# Fitting a helical minibinder to a DUF7716 surface

The binding site on the DUF7716 domain-containing protein of Vibrio nigripulchritudo poses a problem of mixed chemistry. Aromatic rings lie among acidic side chains and exposed backbone, so a partner must cover nonpolar surface while compensating any polar group it takes out of water. Here that partner is a 75-residue helical minibinder.

Target sequence: MNAREYFGEPCCLSEWIARCRHADDGGTRWLVFADPSGQTPVQLDTVLFPLLDAAGDLSDEEYDAFENSLNAQEYSYYLSTDQIEDVIHNRDMQKPGGTLDDYVVALNHYFHHDAFLCL

Starting binder: SPEAEAQKAVEQTEQLWREIGAMGELSAENIKEVARLRELLFRAIRRGDHAAVYRVRAMARELKEKVRREFEAAQ

All structures and effects on binding come from computation, not from experiment. Each candidate is made from the best design so far, the incumbent, and compared with it.

## The edges and the aromatic center

The first candidate carries G21N in binder helix 1, where glycine only grazes target H113. Predicted binding is weaker, and no reliable bound arrangement emerges. There may be little room for a side chain here.

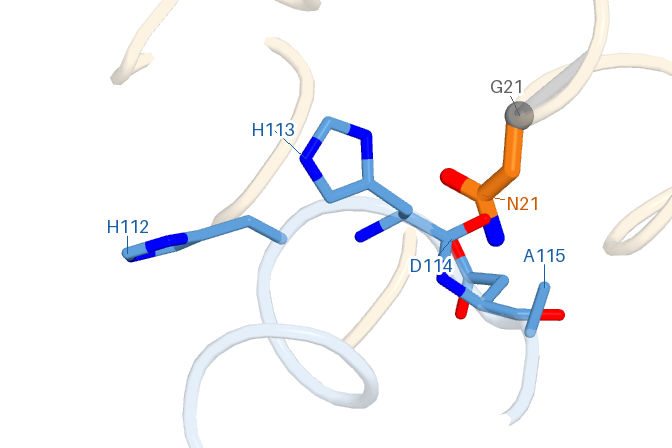
G21N laid onto the incumbent's pose, with the old residue gray, the new one orange, and target H112, H113, D114 and A115 blue. The close-ups each come from a single predicted structure, whose polar contacts are dashed; the text goes by what most predictions agree on, which may be fewer bonds.

In binder helix 2, R47Y replaces an arginine that hydrogen-bonds to the backbone of target L58. Predicted affinity falls sharply. The binder cannot be placed with confidence, but tyrosine plausibly lacks the flexible reach and positive charge suited to this acidic edge.

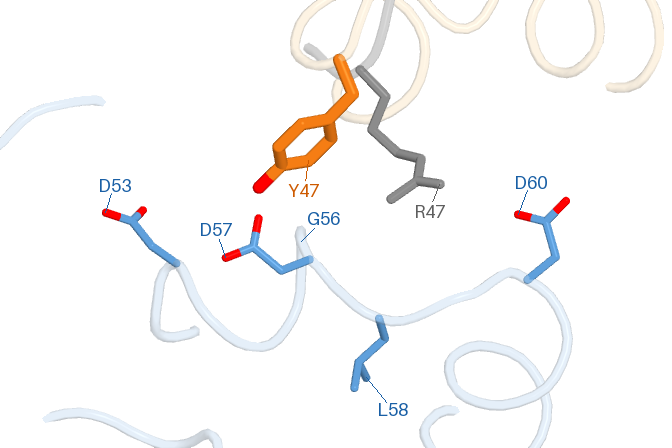
R47Y overlaid on the incumbent's pose, near target D57, L58 and D60.

E39F changes a glutamate that lies against target W30 and Y77, hydrogen-bonds to Y63 and sits near the like charge of E67. Predicted binding is much stronger. Phenylalanine contacts target W30, L51, Y63 and Y77, while binder K32, A35 and R46 gain contacts with target G38, F111 and G56, respectively. The ring probably fills a hydrophobic pocket while removing charge repulsion. This candidate becomes the incumbent.

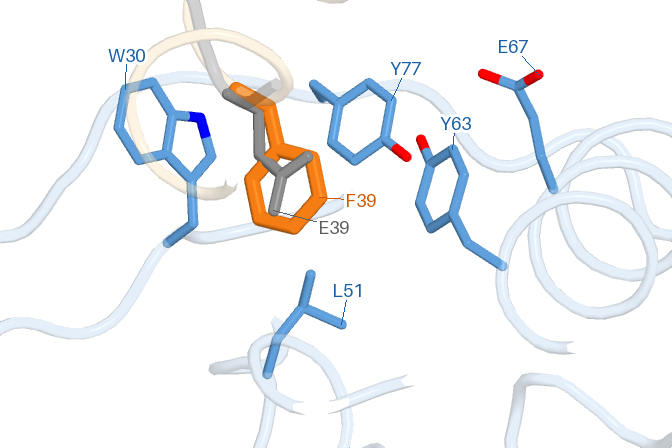
E39F among target W30, L51, Y63, E67 and Y77.

I31L moves the branch point of a side chain resting on target F111 and H112. The candidate comes out ahead in the prediction and is carried forward. Leucine has the same partners, and binder K32 loses its contact with target G38, so the contacts do not explain the gain. Leucine's greater preference for helices may contribute.

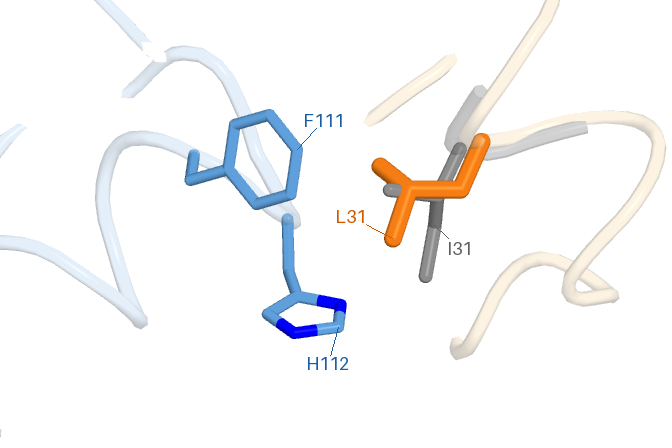
I31L beside target F111 and H112.

## Around target W30 and D114

R38K shortens an arginine that touches target W30, F111 and D114, with a hydrogen bond to the F111 backbone and a salt bridge to D114. Predicted affinity is about the same, so the incumbent stands. Lysine keeps the W30 contact and the salt bridge, which appear sufficient even though binder R18 loses touch with target D114.

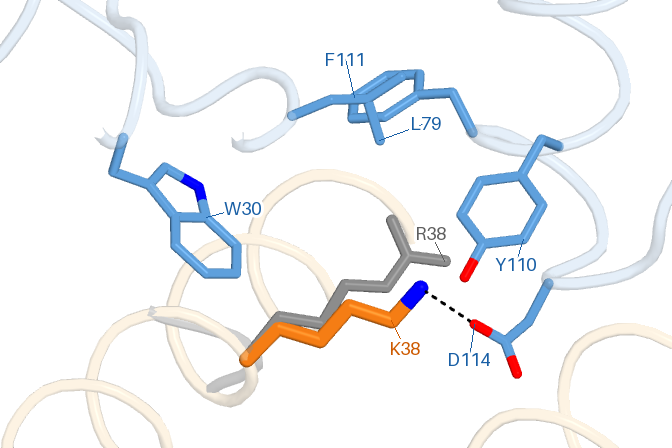
R38K with target W30, F111 and D114.

F42R puts a charge in place of a ring lying on target T28 and W30. Predicted binding weakens. Arginine retains W30 and forms a salt bridge with target D82, and binder R38 gains a hydrogen bond to the backbone of target Y110. These polar additions apparently fail to repay the loss of the ring and its T28 contact.

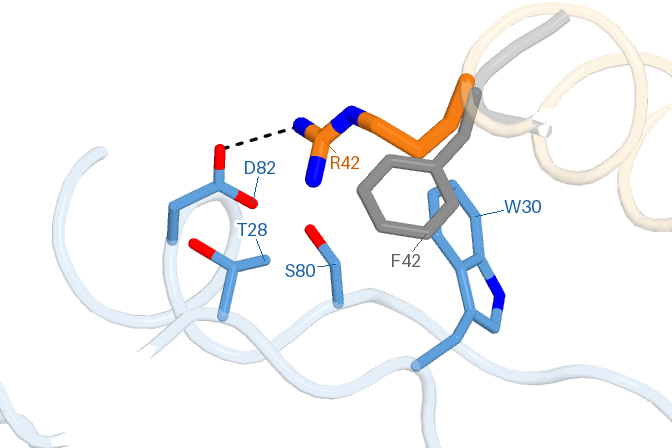
F42R near target T28, W30 and D82.

G21T + K32N alters a glycine whose backbone now hydrogen-bonds to target H113 and a lysine that only brushes target N71 and S76. The pair comes out far behind in the prediction. Threonine touches target H113 and D114 and bonds to the H113 backbone, while asparagine bonds to the backbone of target G38. These contacts leave the loss unexplained. A preference for glycine would agree with G21N, but neither replacement is isolated.

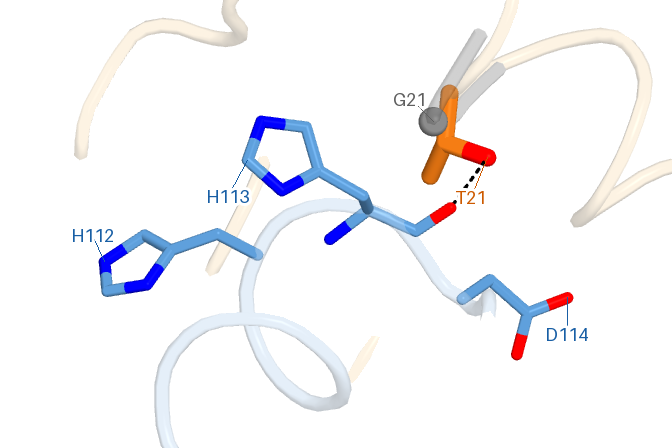
G21T beside target H112, H113 and D114.

W17R + R18N changes neighboring helix 1 residues that both lean on target D114. Predicted affinity falls steeply, and the modelled complex is uncertain. Lost packing around D114 is a possible cause, although the effect cannot be assigned to either replacement.

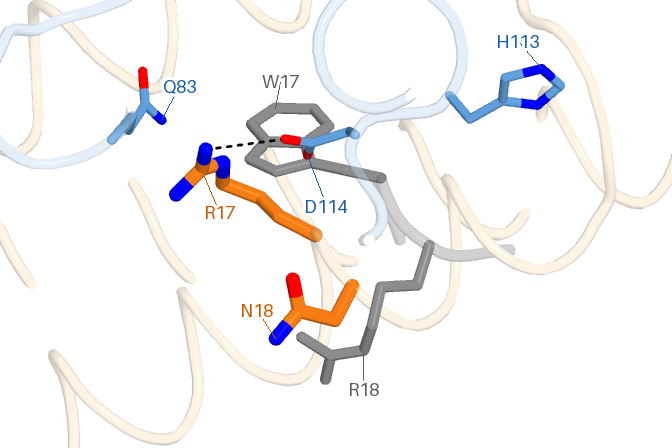
W17R + R18N near target Q83, H113 and D114.

## Along target Y63 and Y77

R36N replaces an arginine that forms a salt bridge with target E67 and lies against both E67 and Y77. Predicted binding is much weaker, with no dependable placement of the binder. Short, neutral asparagine probably supplies neither the charge pairing nor the packing.

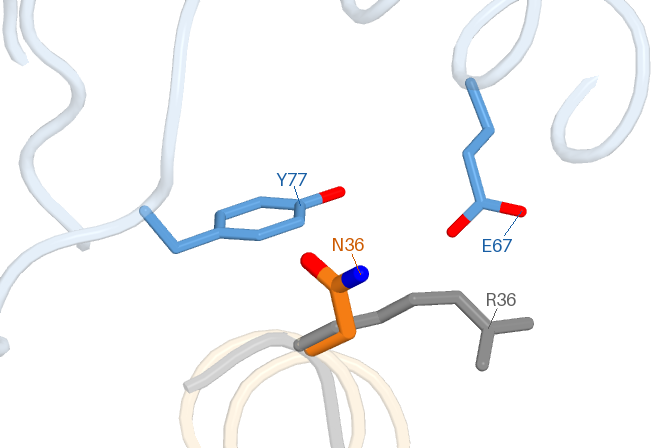
R36N superimposed on the incumbent's pose, with target E67 and Y77.

F39N puts a small amide where the ring meets target W30, L51, Y63 and Y77. This candidate comes out far behind in the prediction. The binder sits differently, with asparagine touching W30 and Y77 and hydrogen-bonding to both tyrosines. As with the original glutamate, polar bonding seems a poor substitute for filling the pocket.

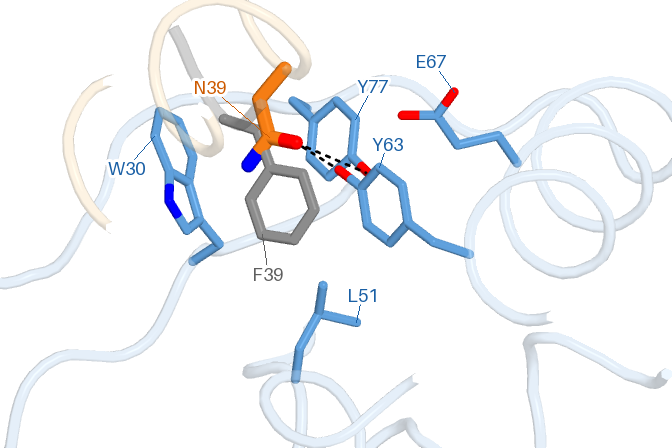
F39N among target W30, L51, Y63 and Y77.

R43K exchanges an arginine that bonds to the backbone of target L58 and S59, pairs with D60 and rests on Y63. Predicted affinity hardly changes, and arginine stays. Lysine lacks the salt bridge but keeps the L58 bond and touches target G56, L58 and Y63. Either long, positive side chain appears adequate.

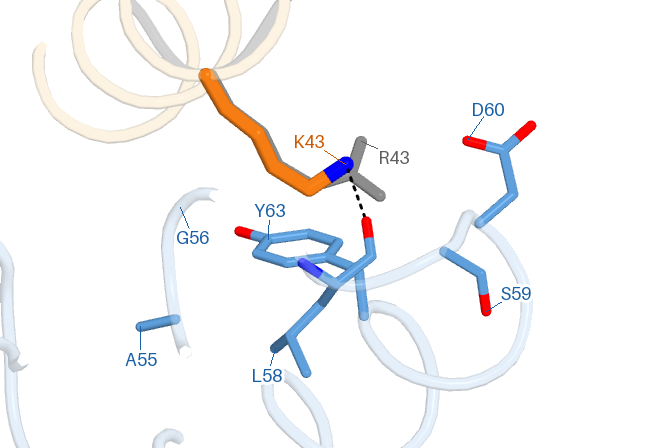
R43K with target G56, L58, S59, D60 and Y63.

## The F111–D114 stretch and the neighboring aromatic surface

V34K + R38K combines replacement of a valine that has no persistent target contact with the earlier exchange beside target W30, F111 and D114. Predicted affinity rises, and both lysines enter the incumbent. Binder K34 hydrogen-bonds to the backbone of target F111 and H112, and both lysines form salt bridges with D114. Since R38K alone is neutral in the same background, V34K probably supplies the gain by reaching polar groups that valine cannot, though it may need its partner.

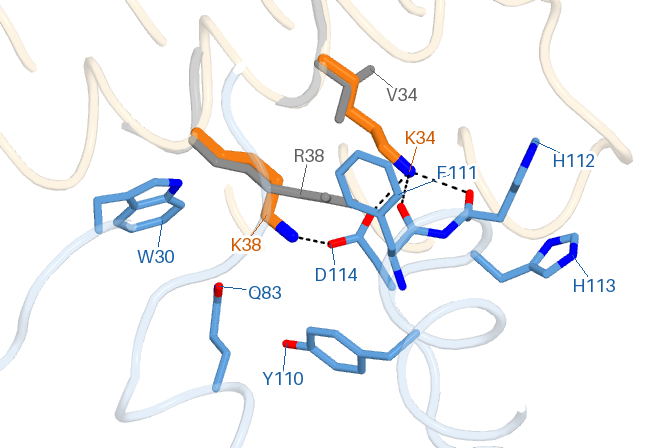
V34K + R38K near target W30, F111, H112 and D114.

F39M substitutes a flexible nonpolar chain for the ring contacting target W30, L51, Y63 and Y77. Predicted binding is weaker. Methionine reaches only W30 and Y77, and binder A35, K38 and R46 lose packing against target F111, D114 and G56, respectively. Hydrophobic character alone seems insufficient without the breadth of the ring.

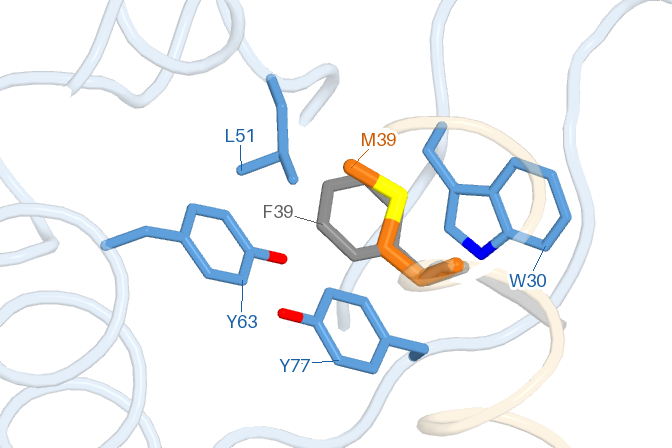
F39M among target W30, L51, Y63 and Y77.

In a binder loop, E25Q neutralizes a glutamate that rests on target H112 and hydrogen-bonds to H112 and H113. The candidate comes out level in the prediction and is not kept. Glutamine retains the H112 bond, while binder R43 and R46 shed some contacts with target G56, D57 and S59. The loop's negative charge appears dispensable.

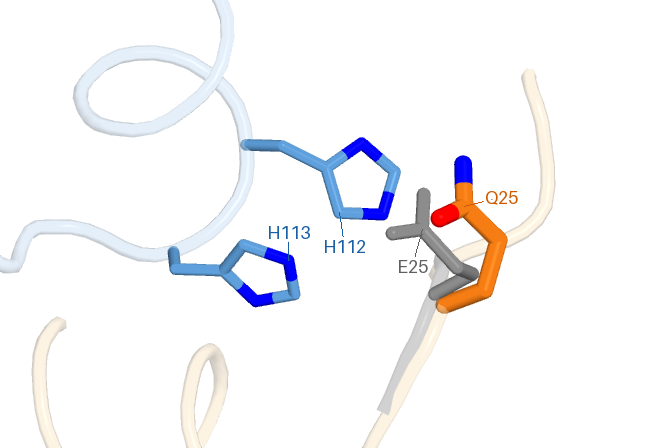
E25Q beside target H112 and H113.

W17K places a lysine where tryptophan lies against target D114. Predicted affinity falls. Lysine still touches D114 but forms no salt bridge. Binder K34 also loses its bond to target F111, and binder R46 its packing on target D53 and G56. The bulky ring may help seat the binder, which would also fit W17R + R18N.

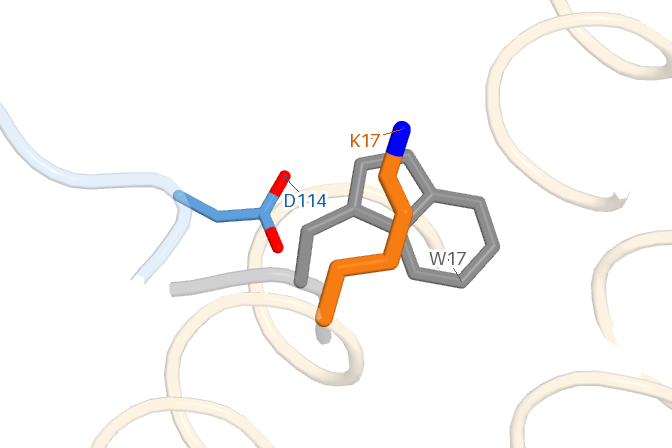
W17K next to target D114.

K34P + F39L alters both the lysine that engages target F111, H112 and D114 and the ring in the pocket of target W30, L51, Y63 and Y77. Predicted binding is far weaker, and no trustworthy complex results. Proline may distort helix 2 as well as removing the lysine's bonds, but this pair alone cannot apportion the loss.

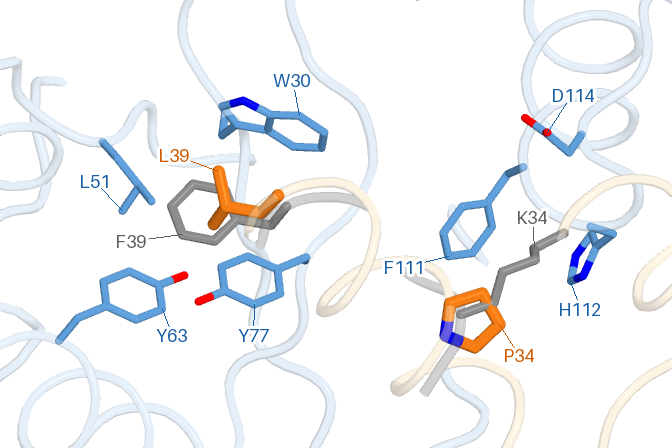
K34P + F39L with target W30, L51, Y63, Y77, F111, H112 and D114.

F39L alone replaces the same pocket-filling ring while leaving binder K34 in place. It comes out behind in the prediction, though less severely than the pair, suggesting that proline adds a cost of its own. Like methionine, leucine touches only target W30 and Y77 and probably underfills the pocket. Binder A35, R36 and K38 also lose packing on target F111, Y77 and D114, respectively.

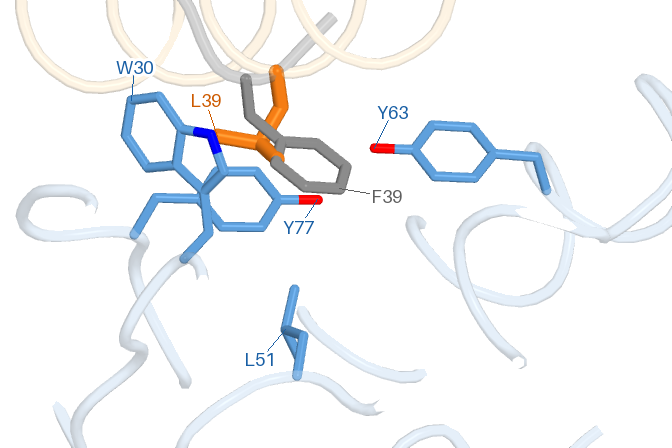
F39L among target W30, L51, Y63 and Y77.

F42W enlarges the ring that covers target T28 and W30. Predicted binding is essentially unchanged, so phenylalanine remains. Tryptophan keeps both partners and adds target G56, but binder R46 loses its packing and salt bridge with target D53. The gain and loss may cancel.

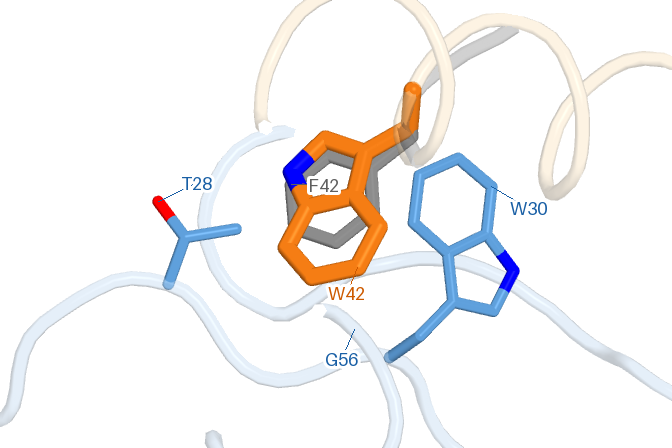
F42W near target T28, W30 and G56.

E25S shortens the loop glutamate bonded to target H112 and H113. Predicted affinity holds steady, and the incumbent is retained. Serine makes only glancing contact with H113, suggesting that the glutamate's hydrogen bonds offer little advantage over bonds to water.

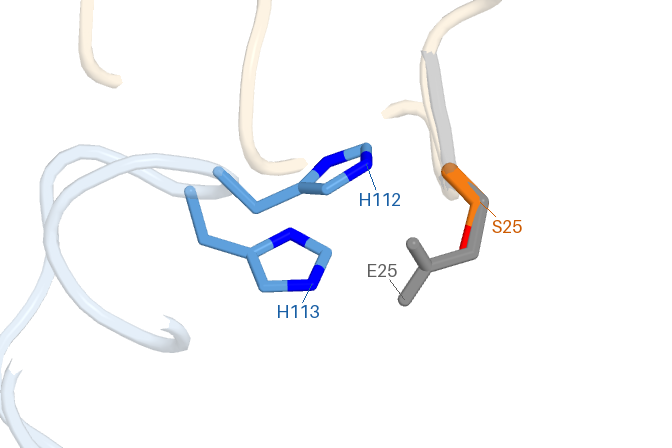
E25S beside target H112 and H113.

## The interface as a whole

The best design of the series carries I31L + V34K + R38K + E39F. Its predicted binding is much stronger than that of the starting binder, and its interface is modelled with confidence.

Final binder: SPEAEAQKAVEQTEQLWREIGAMGELSAENLKEKARLKFLLFRAIRRGDHAAVYRVRAMARELKEKVRREFEAAQ

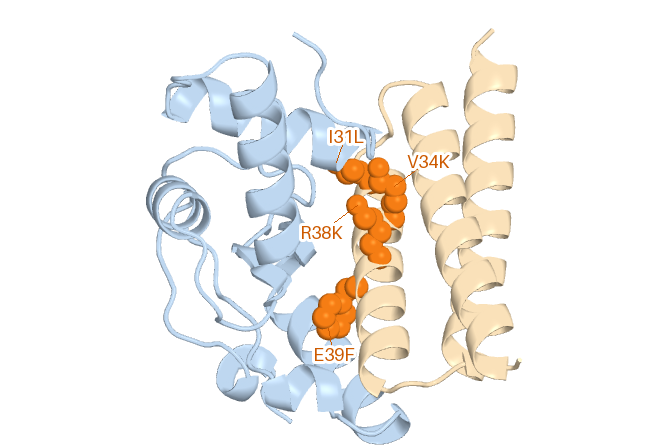
The final complex, with the target pale blue, the binder pale orange, and side chains that differ from the start as orange spheres.

The predictions favor an interface carried by binder helix 2, with aromatic residues flanked by long, positive side chains. Phenylalanine is the best residue tried at binder position 39, where it spans target W30, L51, Y63 and Y77. Binder position 42 accepts phenylalanine or tryptophan, and position 31 prefers leucine to isoleucine. Around these, binder K34 meets target D114 and nearby backbone, binder R36 pairs with target E67, and binder R47 bonds to the backbone of target D57 and L58. Lysine or arginine serves at binder positions 38 and 43.

Elsewhere on the binder, the predictions favor keeping W17 and G21, while position 25 tolerates glutamate, glutamine or serine. The choices to avoid are polar or smaller aliphatic residues at 39, arginine at 42, loss of the arginines at 36 and 47, and probably proline within helix 2. In these models, added polar bonds do not make up for removing a ring from the target's aromatic center.